The target is a bacterial CENP-V/GFA domain-containing protein.

Target sequence: MSEHHSGGCLCGAVQYAVSGELREVVNCHCGQCRRTHGHFAAYTGAALSDFSLTSSDGLQWHQSSTRARRGFCVRCGASLFWEPAGGDYVAIAAGTLDEPTGLRTVAHIYVADAGDYYVLADDLVKYPGSMTAGDEPDA

Starting nanobody, numbered sequentially along the chain: EVQLVESGGGLVQPGRSLTLSCAASGFTFRTYFGGWYRQAPGKQRELVAAIYDENTGYADSVKGRFTISRDNAKNSIYLQMNSLRPEDTALYYCAAIDPLIFIIKYWGQGTQVTVSS

Here is the predicted structure of the unmutated complex.
């Protein structure tokens, strides 16, 4: 009951539901996230077994590397999902969730790749690169 | 039974050091992110340090003063807190975070750190 979330793109052609927990939000400053989101990407995420599309009319996937694909809406341009190959997980752009989300941002990753036009002045945990050793994405 | 048990908190003067410990039982801690959260009175809890394998991250307010570490043989993580300040006063929680879906799987009960003259 308290573990149900929903969201979608701007135009409604991509909609989803999550029937389980969402992770806390992590901000990714890698080059792919910057180009696909126009700044950085604020991701939450869910187990794939908890995730369902309630509308996929506008959904298209871009294979952004050999290790991951990115889901977006072809009608309105919203960038919604990042999904690693062979994983049980989907990252979801937190700004596409219906409120209230119950989420907080807790960390920044890939801050070594952050754009030169902003500074990070918050007290969130900052990783220069990935949070995981040896799990480097093609980003 | 699965547990995370924190210890090492206490009352200390500003500028002094403490080491927090968190021992896990009932599961293998090294397969999770280890995290230290803190919650000061009237504030939301915040992640201050995290470790997975050799990768560590810190909040700016503690970077250079706090060091997170892991001892897999003791199924434990630690937080070395140096140059403590009154604003570090909080209830400190240990957490095990799922490395695939990044959801907190287990919490400790917390250990109090109080920094005052």
């Amino acid at each position: 009951m308290s573990e149900h979330h929903s969201g979608g793109c701007l135009c409604g052609a991509v909609q989803y539901a999550v029937s389980g927990e969402l992770r806390e939000v992590v901000n990714c400053h890698c080059g792919q996230c910057r180009r696909t989101h126009g700044h950085f990407a604020a991701y939450t995420g869910a187990a794939l077994s908890d995730f369902s599309l309630t509308s996929s009319d506008g959904l298209q996937w871009h294979q952004s590397s050999t290790r991951a694909r990115r889901g977006f809406c072809v009608r309105c341009g919203a960038s919604l999902f990042w999904e690693p190959a062979g994983g049980d997980y989907v990252a979801i752009a937190a700004g596409t969730l219906d409120e209230p989300t119950g989420l907080r941002t807790v960390a920044h990753i890939y801050v070594a790749d952050a754009g030169d036009y902003y500074v990070l002045a918050d007290d969130l945990v900052k990783y220069p690169g990935s949070m995981t050793a040896g799990d480097e994405p093609d980003a | 039974e699965v547990q995370l048990v924190e210890s090492g908190g206490g009352l200390v003067q500003p500028g002094r050091s403490l080491t927090l410990s968190c021992a896990a039982s009932g599961f293998t801690f090294r397969t999770y992110f280890g995290g230290w959260y803190r919650q000061a009175p009237g504030k939301q809890r915040e992640l201050v340090a995290a470790i997975y394998d050799e990768n560590t991250g810190y909040a700016d307010s503690v970077k250079g003063r706090f060091t997170i570490s892991r001892d897999n043989a003791k199924n434990s993580i630690y937080l070395q807190m140096n140059s403590l300040r009154p604003e570090d006063t909080a209830l400190y929680y240990c957490a095990a975070i799922d490395p695939l879906i990044f959801i907190i799987k287990y919490w400790g009960q917390g250990t109090q750190v109080t920094v005052s003259s």

All structures and outcomes here are computed predictions, and none has been tested experimentally.

## Round 1: A59D, L100N

The model suggests that A59D with L100N leaves affinity lower than that of the starting design, which remains the reference. In the binder, Ala59 of CDR2 rests against target Asp123, and Leu100 of CDR3 grazes target Tyr89. The variant cannot be placed reliably, but a new carboxylate beside Asp123 would plausibly be repelled.

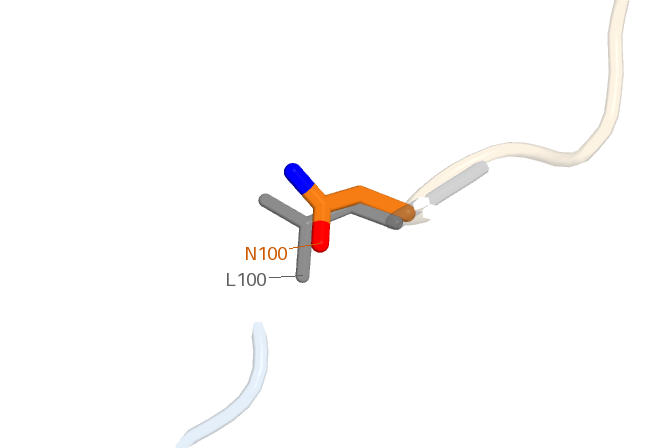
L100N overlaid on the reference pose, with the old side chain gray and the new one orange; target residues, blue in other close-ups, are too distant to appear. Throughout, dashed lines are the polar contacts of just the one model drawn; some don't hold up in repeat predictions, and the text doesn't count them.

## Round 2: Y52I, N55V, A59Y

Set against the reference, the Y52I, N55V and A59Y variant has inferior predicted binding. Binder Tyr52 lies against target Thr132, while binder Asn55 hydrogen-bonds to that residue's backbone. Valine cannot form this side-chain bond, and tyrosine at binder position 59 may crowd target Asp123. Without a dependable pose or separate tests, no single substitution can be blamed.

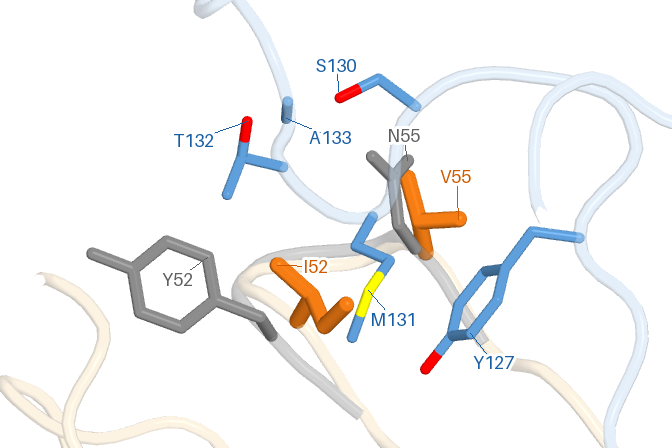
N55V and Y52I overlaid on the reference pose, near target Tyr127 and Ser130 to Ala133.

## Round 3: I51T

For I51T, the computed outcome is negative for binding. Binder Ile51 only brushes target Tyr127, and the variant has no reliable placement, so the contacts do not explain the loss. Isoleucine may help support CDR2 from within.

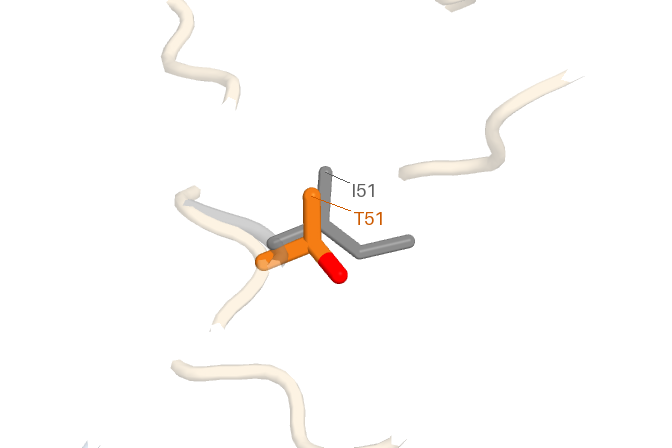
I51T overlaid on the reference pose, with no target residue near enough to draw.

## Round 4: I101E, F102G, I103T

The model suggests that I101E, F102G and I103T together lower affinity. In the reference CDR3, Ile101 contacts target Ala47 and Tyr89, Phe102 meets target Arg23 and Tyr89, and Ile103 lies along target Glu21 to Arg23. No convincing complex emerges for the variant, possibly because so much nonpolar surface disappears at once.

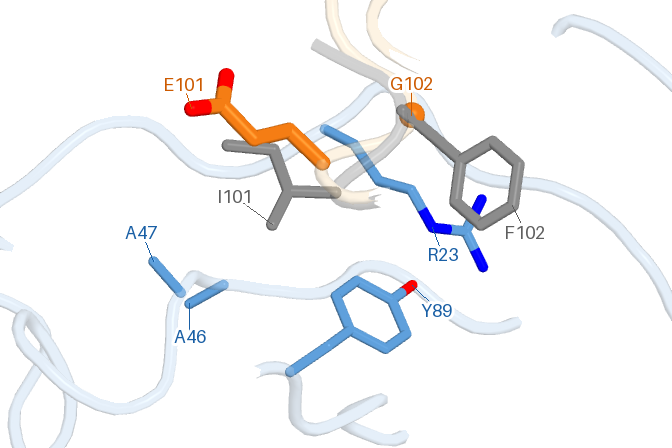
I101E and F102G overlaid on the reference pose, near target Arg23, Ala46, Ala47 and Tyr89.

## Round 5: N55Y, L100N

Compared with the reference, the N55Y and L100N variant is predicted to bind less well. Its position on the target is uncertain. A bulky tyrosine may be unable to reproduce the hydrogen bond from binder Asn55 to the backbone of target Thr132, though its effect cannot be separated from that of L100N.

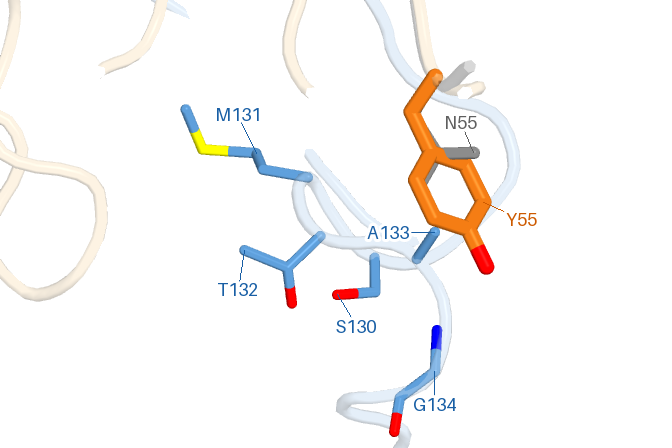
N55Y overlaid on the reference pose, beside target Ser130 to Gly134.

## Round 6: I101L

For I101L, the computed outcome is strongly positive for binding, and the variant becomes the reference. Binder Ile101 contacts target Ala47 and Tyr89, whereas leucine keeps Tyr89 and reaches target Glu21, Arg23 and Ala46. The side chains are equal in size, but leucine branches farther from the backbone, which probably fits this surface better.

Elsewhere, binder Phe102 gains contact with target Val106, and binder Glu46 is no longer near the like charge of target Asp123. The gain comes despite losing a hydrogen bond from binder Tyr37 to target Glu24 and a contact from binder Gln44 to target Arg104.

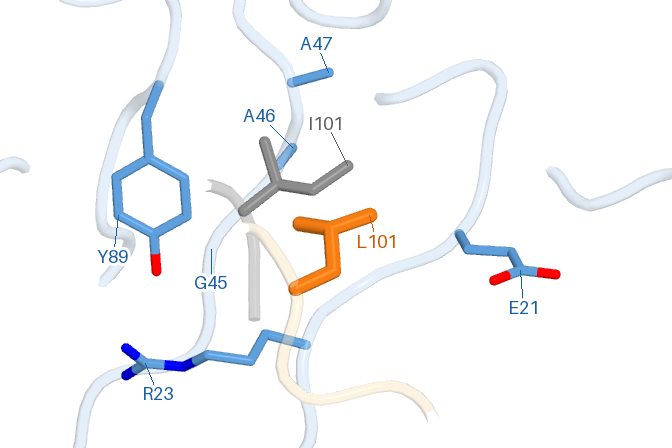
I101L among target Glu21, Arg23, Ala46, Ala47 and Tyr89.

## Round 7: L100N, I103T

The model suggests that L100N with I103T raises affinity, so both join Leu101 in the reference. Binder Leu100 and Ile103 rest on target Tyr89 and Glu21, respectively; their polar replacements only skim target Arg23 and Glu24.

Binder Leu101 gains a backbone-to-backbone hydrogen bond with target Glu24. This may outweigh its lost contact with target Ala46 and the return of binder Glu46 toward target Asp123. Both substitutions appear in earlier losing combinations, a reminder that a group's result does not judge each member.

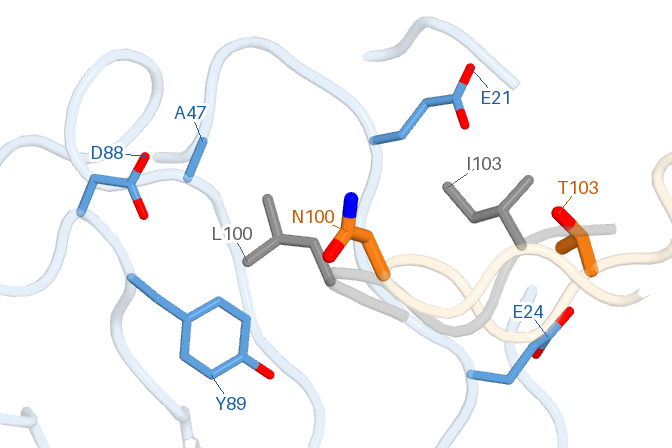
L100N and I103T with target Glu21, Glu24, Ala47, Asp88 and Tyr89.

## Round 8: F33H, Y52F, N55S

Set against the reference, the F33H, Y52F and N55S variant has superior predicted binding, and all three are carried forward. In CDR1, His33 keeps phenylalanine's contact with target Met131 but gives up target Thr132. Binder Phe52 still lies against Thr132, suggesting that this contact needs no hydroxyl.

In the outgoing reference, Asn55 touches target Tyr127 and Met131 and hydrogen-bonds to target Ser130 and the Thr132 backbone. Serine keeps Met131 and bonds to the Ser130 backbone. A compact polar group may suit this loop, but the contacts do not reveal which substitution brings the gain.

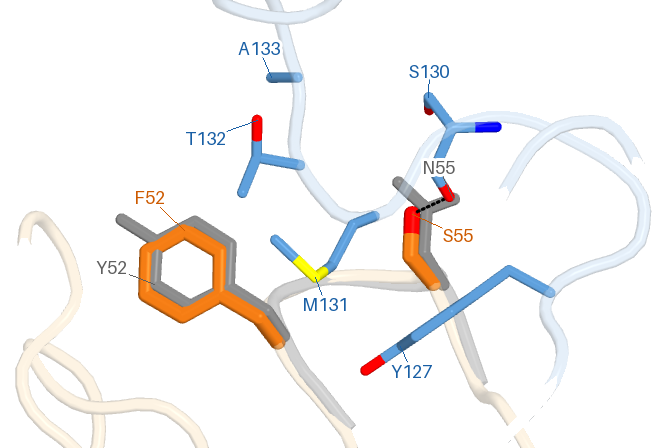
N55S and Y52F beside target Tyr127 and Ser130 to Ala133.

## Round 9: H33I

For H33I, the computed outcome is strongly negative for binding. Binder His33 sits against target Met131, whereas isoleucine merely grazes target Thr132. CDR3 changes too: Leu101 loses target Glu21 and its backbone bond to target Glu24, and Thr103 loses Glu24, although Phe102 gains target Arg23. Since both histidine and phenylalanine reach Met131, a flat ring probably suits position 33 better than a branched chain.

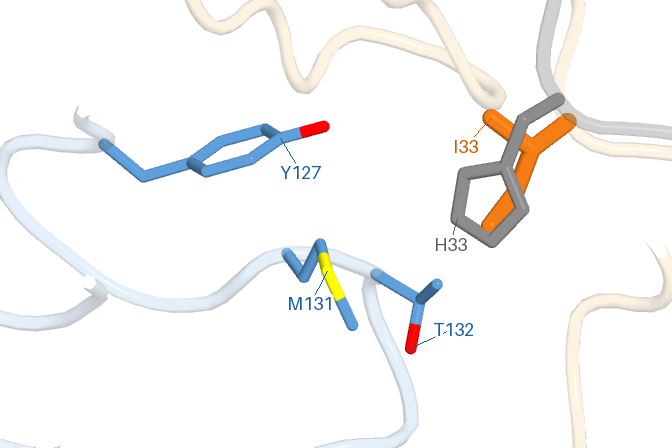
H33I with target Tyr127, Met131 and Thr132.

## Round 10: A50Y, Y58E, L101Q

The model suggests that A50Y, Y58E and L101Q leave affinity far lower. No trustworthy pose results, and each substitution offers a possible cause. Tyrosine may not fit where binder Ala50 brushes target Tyr127. Glutamate may disturb the backbone pairing of binder Tyr58 with target Lys126, and glutamine makes the binder's side chain at 101 polar.

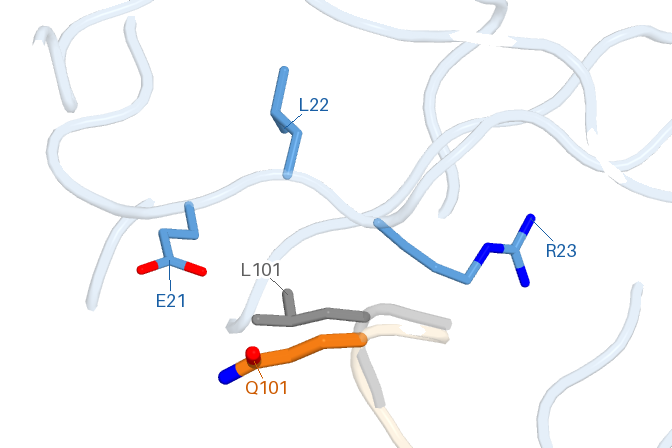
L101Q overlaid on the reference pose, near target Glu21, Leu22 and Arg23.

## Round 11: F102Y

Compared with the reference, the F102Y variant has inferior modelled binding. Either ring at binder position 102 contacts target Val106 and Met131, and tyrosine adds a hydrogen bond to target Tyr127. The contacts alone therefore do not explain the decline. One possibility is that removing water from the hydroxyl costs more than the new bond returns.

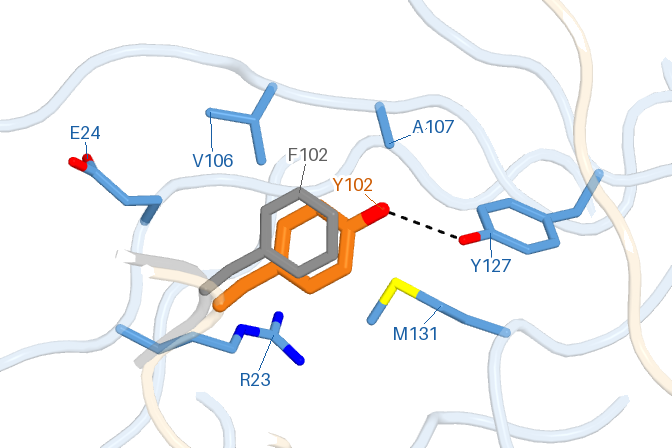
F102Y among target Arg23, Glu24, Val106, Tyr127 and Met131.

## Round 12: D53E, G57L, L101R

For D53E, G57L and L101R together, the computed outcome is strongly negative for binding. The variant cannot be positioned with confidence. Leucine adds bulk where binder Gly57 skims target Val125 to Tyr127, and arginine at 101 could bring positive charge near target Arg23. Lengthening binder Asp53, beside target Ala133, may also contribute.

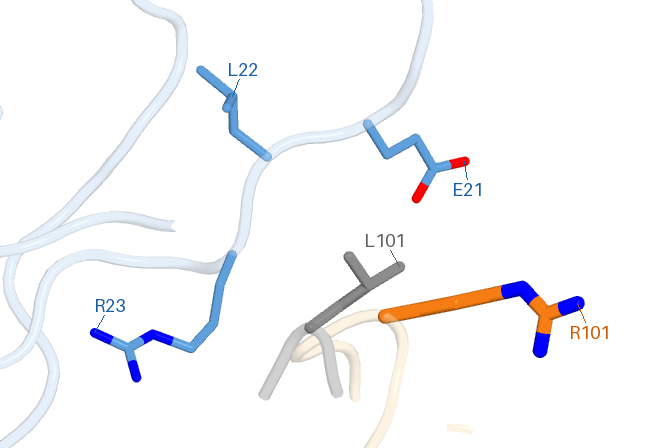
L101R overlaid on the reference pose, near target Glu21, Leu22 and Arg23.

## Round 13: A50F, S55N

The model suggests that A50F with S55N lowers affinity sharply. S55N replaces the binder serine that bonds to target Ser130, but asparagine is accommodated in earlier references, whereas this variant has no reliable pose. Crowding between the new ring at 50 and target Tyr127 is thus a reasonable suspicion, though it is not tested alone.

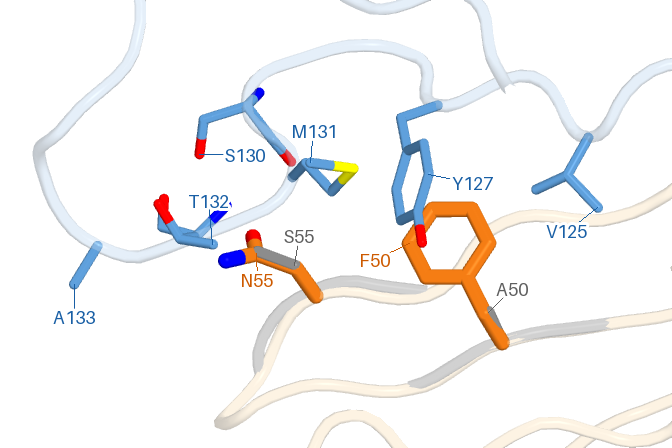
S55N and A50F overlaid on the reference pose, near target Val125, Tyr127 and Ser130 to Ala133.

## Round 14: D53V

Set against the reference, the D53V variant has far inferior predicted binding. Binder Asp53 makes only glancing contact with target Ala133, and valine's placement is unresolved, so the contacts cannot account for so large a drop. Aspartate may help shape the CDR2 turn.

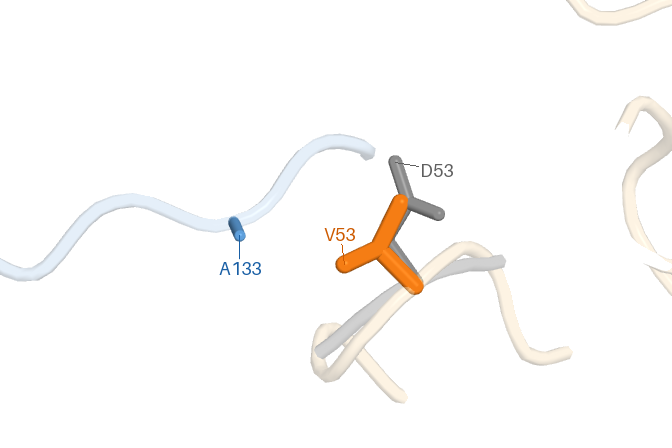
D53V overlaid on the reference pose, beside target Ala133.

## Round 15: A50T, D53M, N100D

For A50T, D53M and N100D, the computed outcome is heavily negative for binding. The original binder residues lightly touch target Tyr127, Ala133 and Arg23, respectively, and the variant yields no dependable complex. Losing Asp53 could be enough, as round 14 suggests, but the effects are not separated.

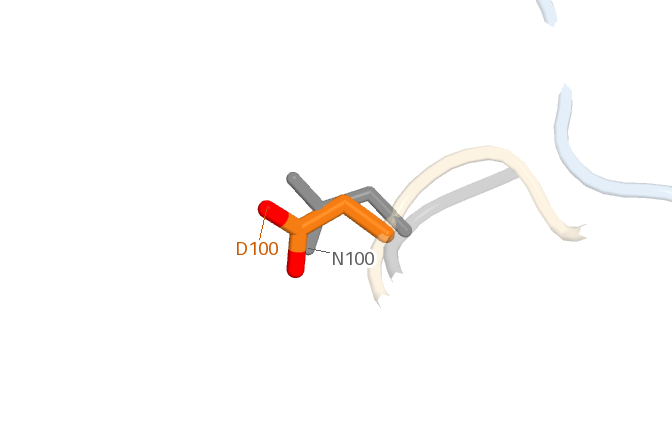
N100D overlaid on the reference pose, with no target residue near enough to draw.

## Round 16: L101N

The model suggests that L101N leaves affinity far lower than before. Binder Leu101 rests on target Glu21 and pairs with the backbone of target Glu24; asparagine only brushes target Arg23, Ala46, Ala47 and Tyr89.

The pose shifts, separating binder His33 and Ser55 from target Met131 and breaking the Ser55 bond to target Ser130. New hydrogen bonds from binder Tyr37 and Gln44 to target Glu24 and Arg104 apparently do not compensate. Leucine's nonpolar shape seems to help seat the whole nanobody.

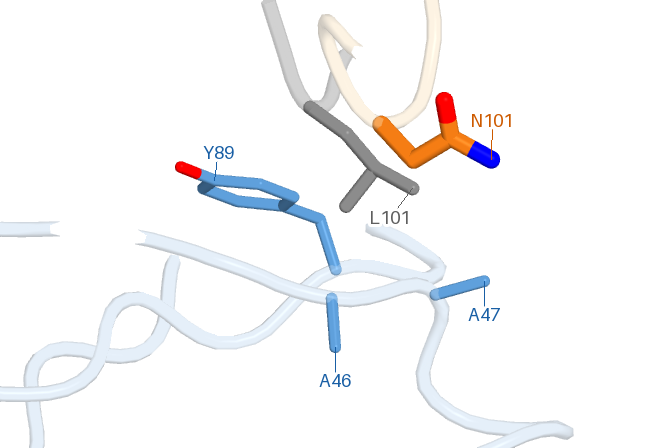
L101N, with the old binder overlaid on the new pose, near target Ala46, Ala47 and Tyr89.

## Round 17: G57D

Compared with the reference, the G57D variant is predicted to bind far less well. Binder Gly57 lies lightly along target Val125 to Tyr127, next to the backbone bond between binder Tyr58 and target Lys126. The variant finds no convincing pose, perhaps because this close approach leaves no room for a side chain.

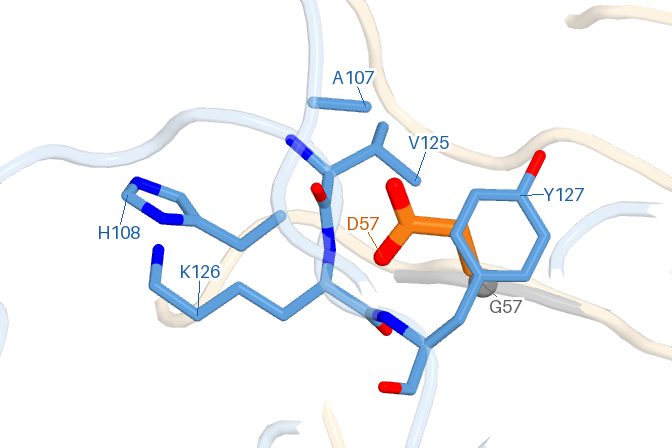
G57D overlaid on the reference pose, near target Ala107, His108 and Val125 to Tyr127.

## Round 18: G57M, N100D

For G57M with N100D, the computed outcome is strongly negative for binding. The variant's contacts cannot be established, and replacing binder Asn100 near target Arg23 may matter. Still, leucine, aspartate and methionine at binder position 57 all accompany large losses, pointing toward a need for glycine's small size or backbone freedom.

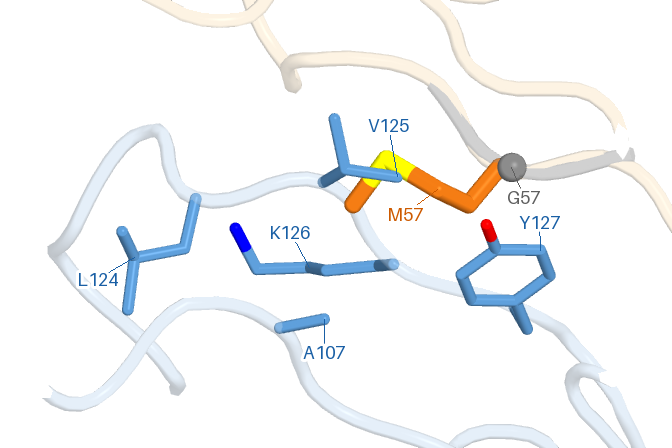
G57M overlaid on the reference pose, near target Ala107 and Leu124 to Tyr127.

## The resulting design

The best design is the reference from round 8, carrying F33H, Y52F, N55S, L100N, I101L and I103T. Its interface is modelled with confidence, and its predicted binding is far better than that of the start.

Final sequence: EVQLVESGGGLVQPGRSLTLSCAASGFTFRTYHGGWYRQAPGKQRELVAAIFDESTGYADSVKGRFTISRDNAKNSIYLQMNSLRPEDTALYYCAAIDPNLFTIKYWGQGTQVTVSS

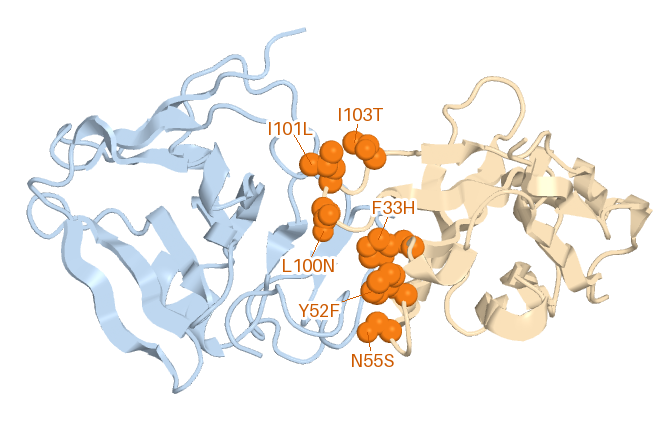
The whole final complex, with the target pale blue, the binder pale orange and side chains that differ from the start as orange spheres.

## What the predictions favor

The favored binder engages several target loops. In CDR3, the clearest preference is leucine at 101, lying against target Glu21 with its backbone bonded to target Glu24. Phenylalanine at 102 covers target Val106 and Met131, and small polar residues are favored as a pair at binder positions 100 and 103.

Along target Ser130 to Thr132, the predictions favor binder His33, Phe52 and Ser55 in combination: rings for packing and a short hydroxyl side chain for bonding to backbone.

Along target Asp123 to Lys126, the starting contacts persist. Binder Leu47 meets target Val125, binder Tyr58 pairs with the backbone of target Lys126, and binder Asp60 forms a salt bridge with that lysine. Binder Ala59 to Ser61 hold target Asp123. None of these binder residues is varied alone, so their preferences are less certain.

The predictions also favor keeping binder Ile51, Asp53 and Gly57, and probably a small residue at 50, despite their faint contacts. They argue against isoleucine at 33, a hydroxyl on the ring at 102, and polar or charged side chains at 101.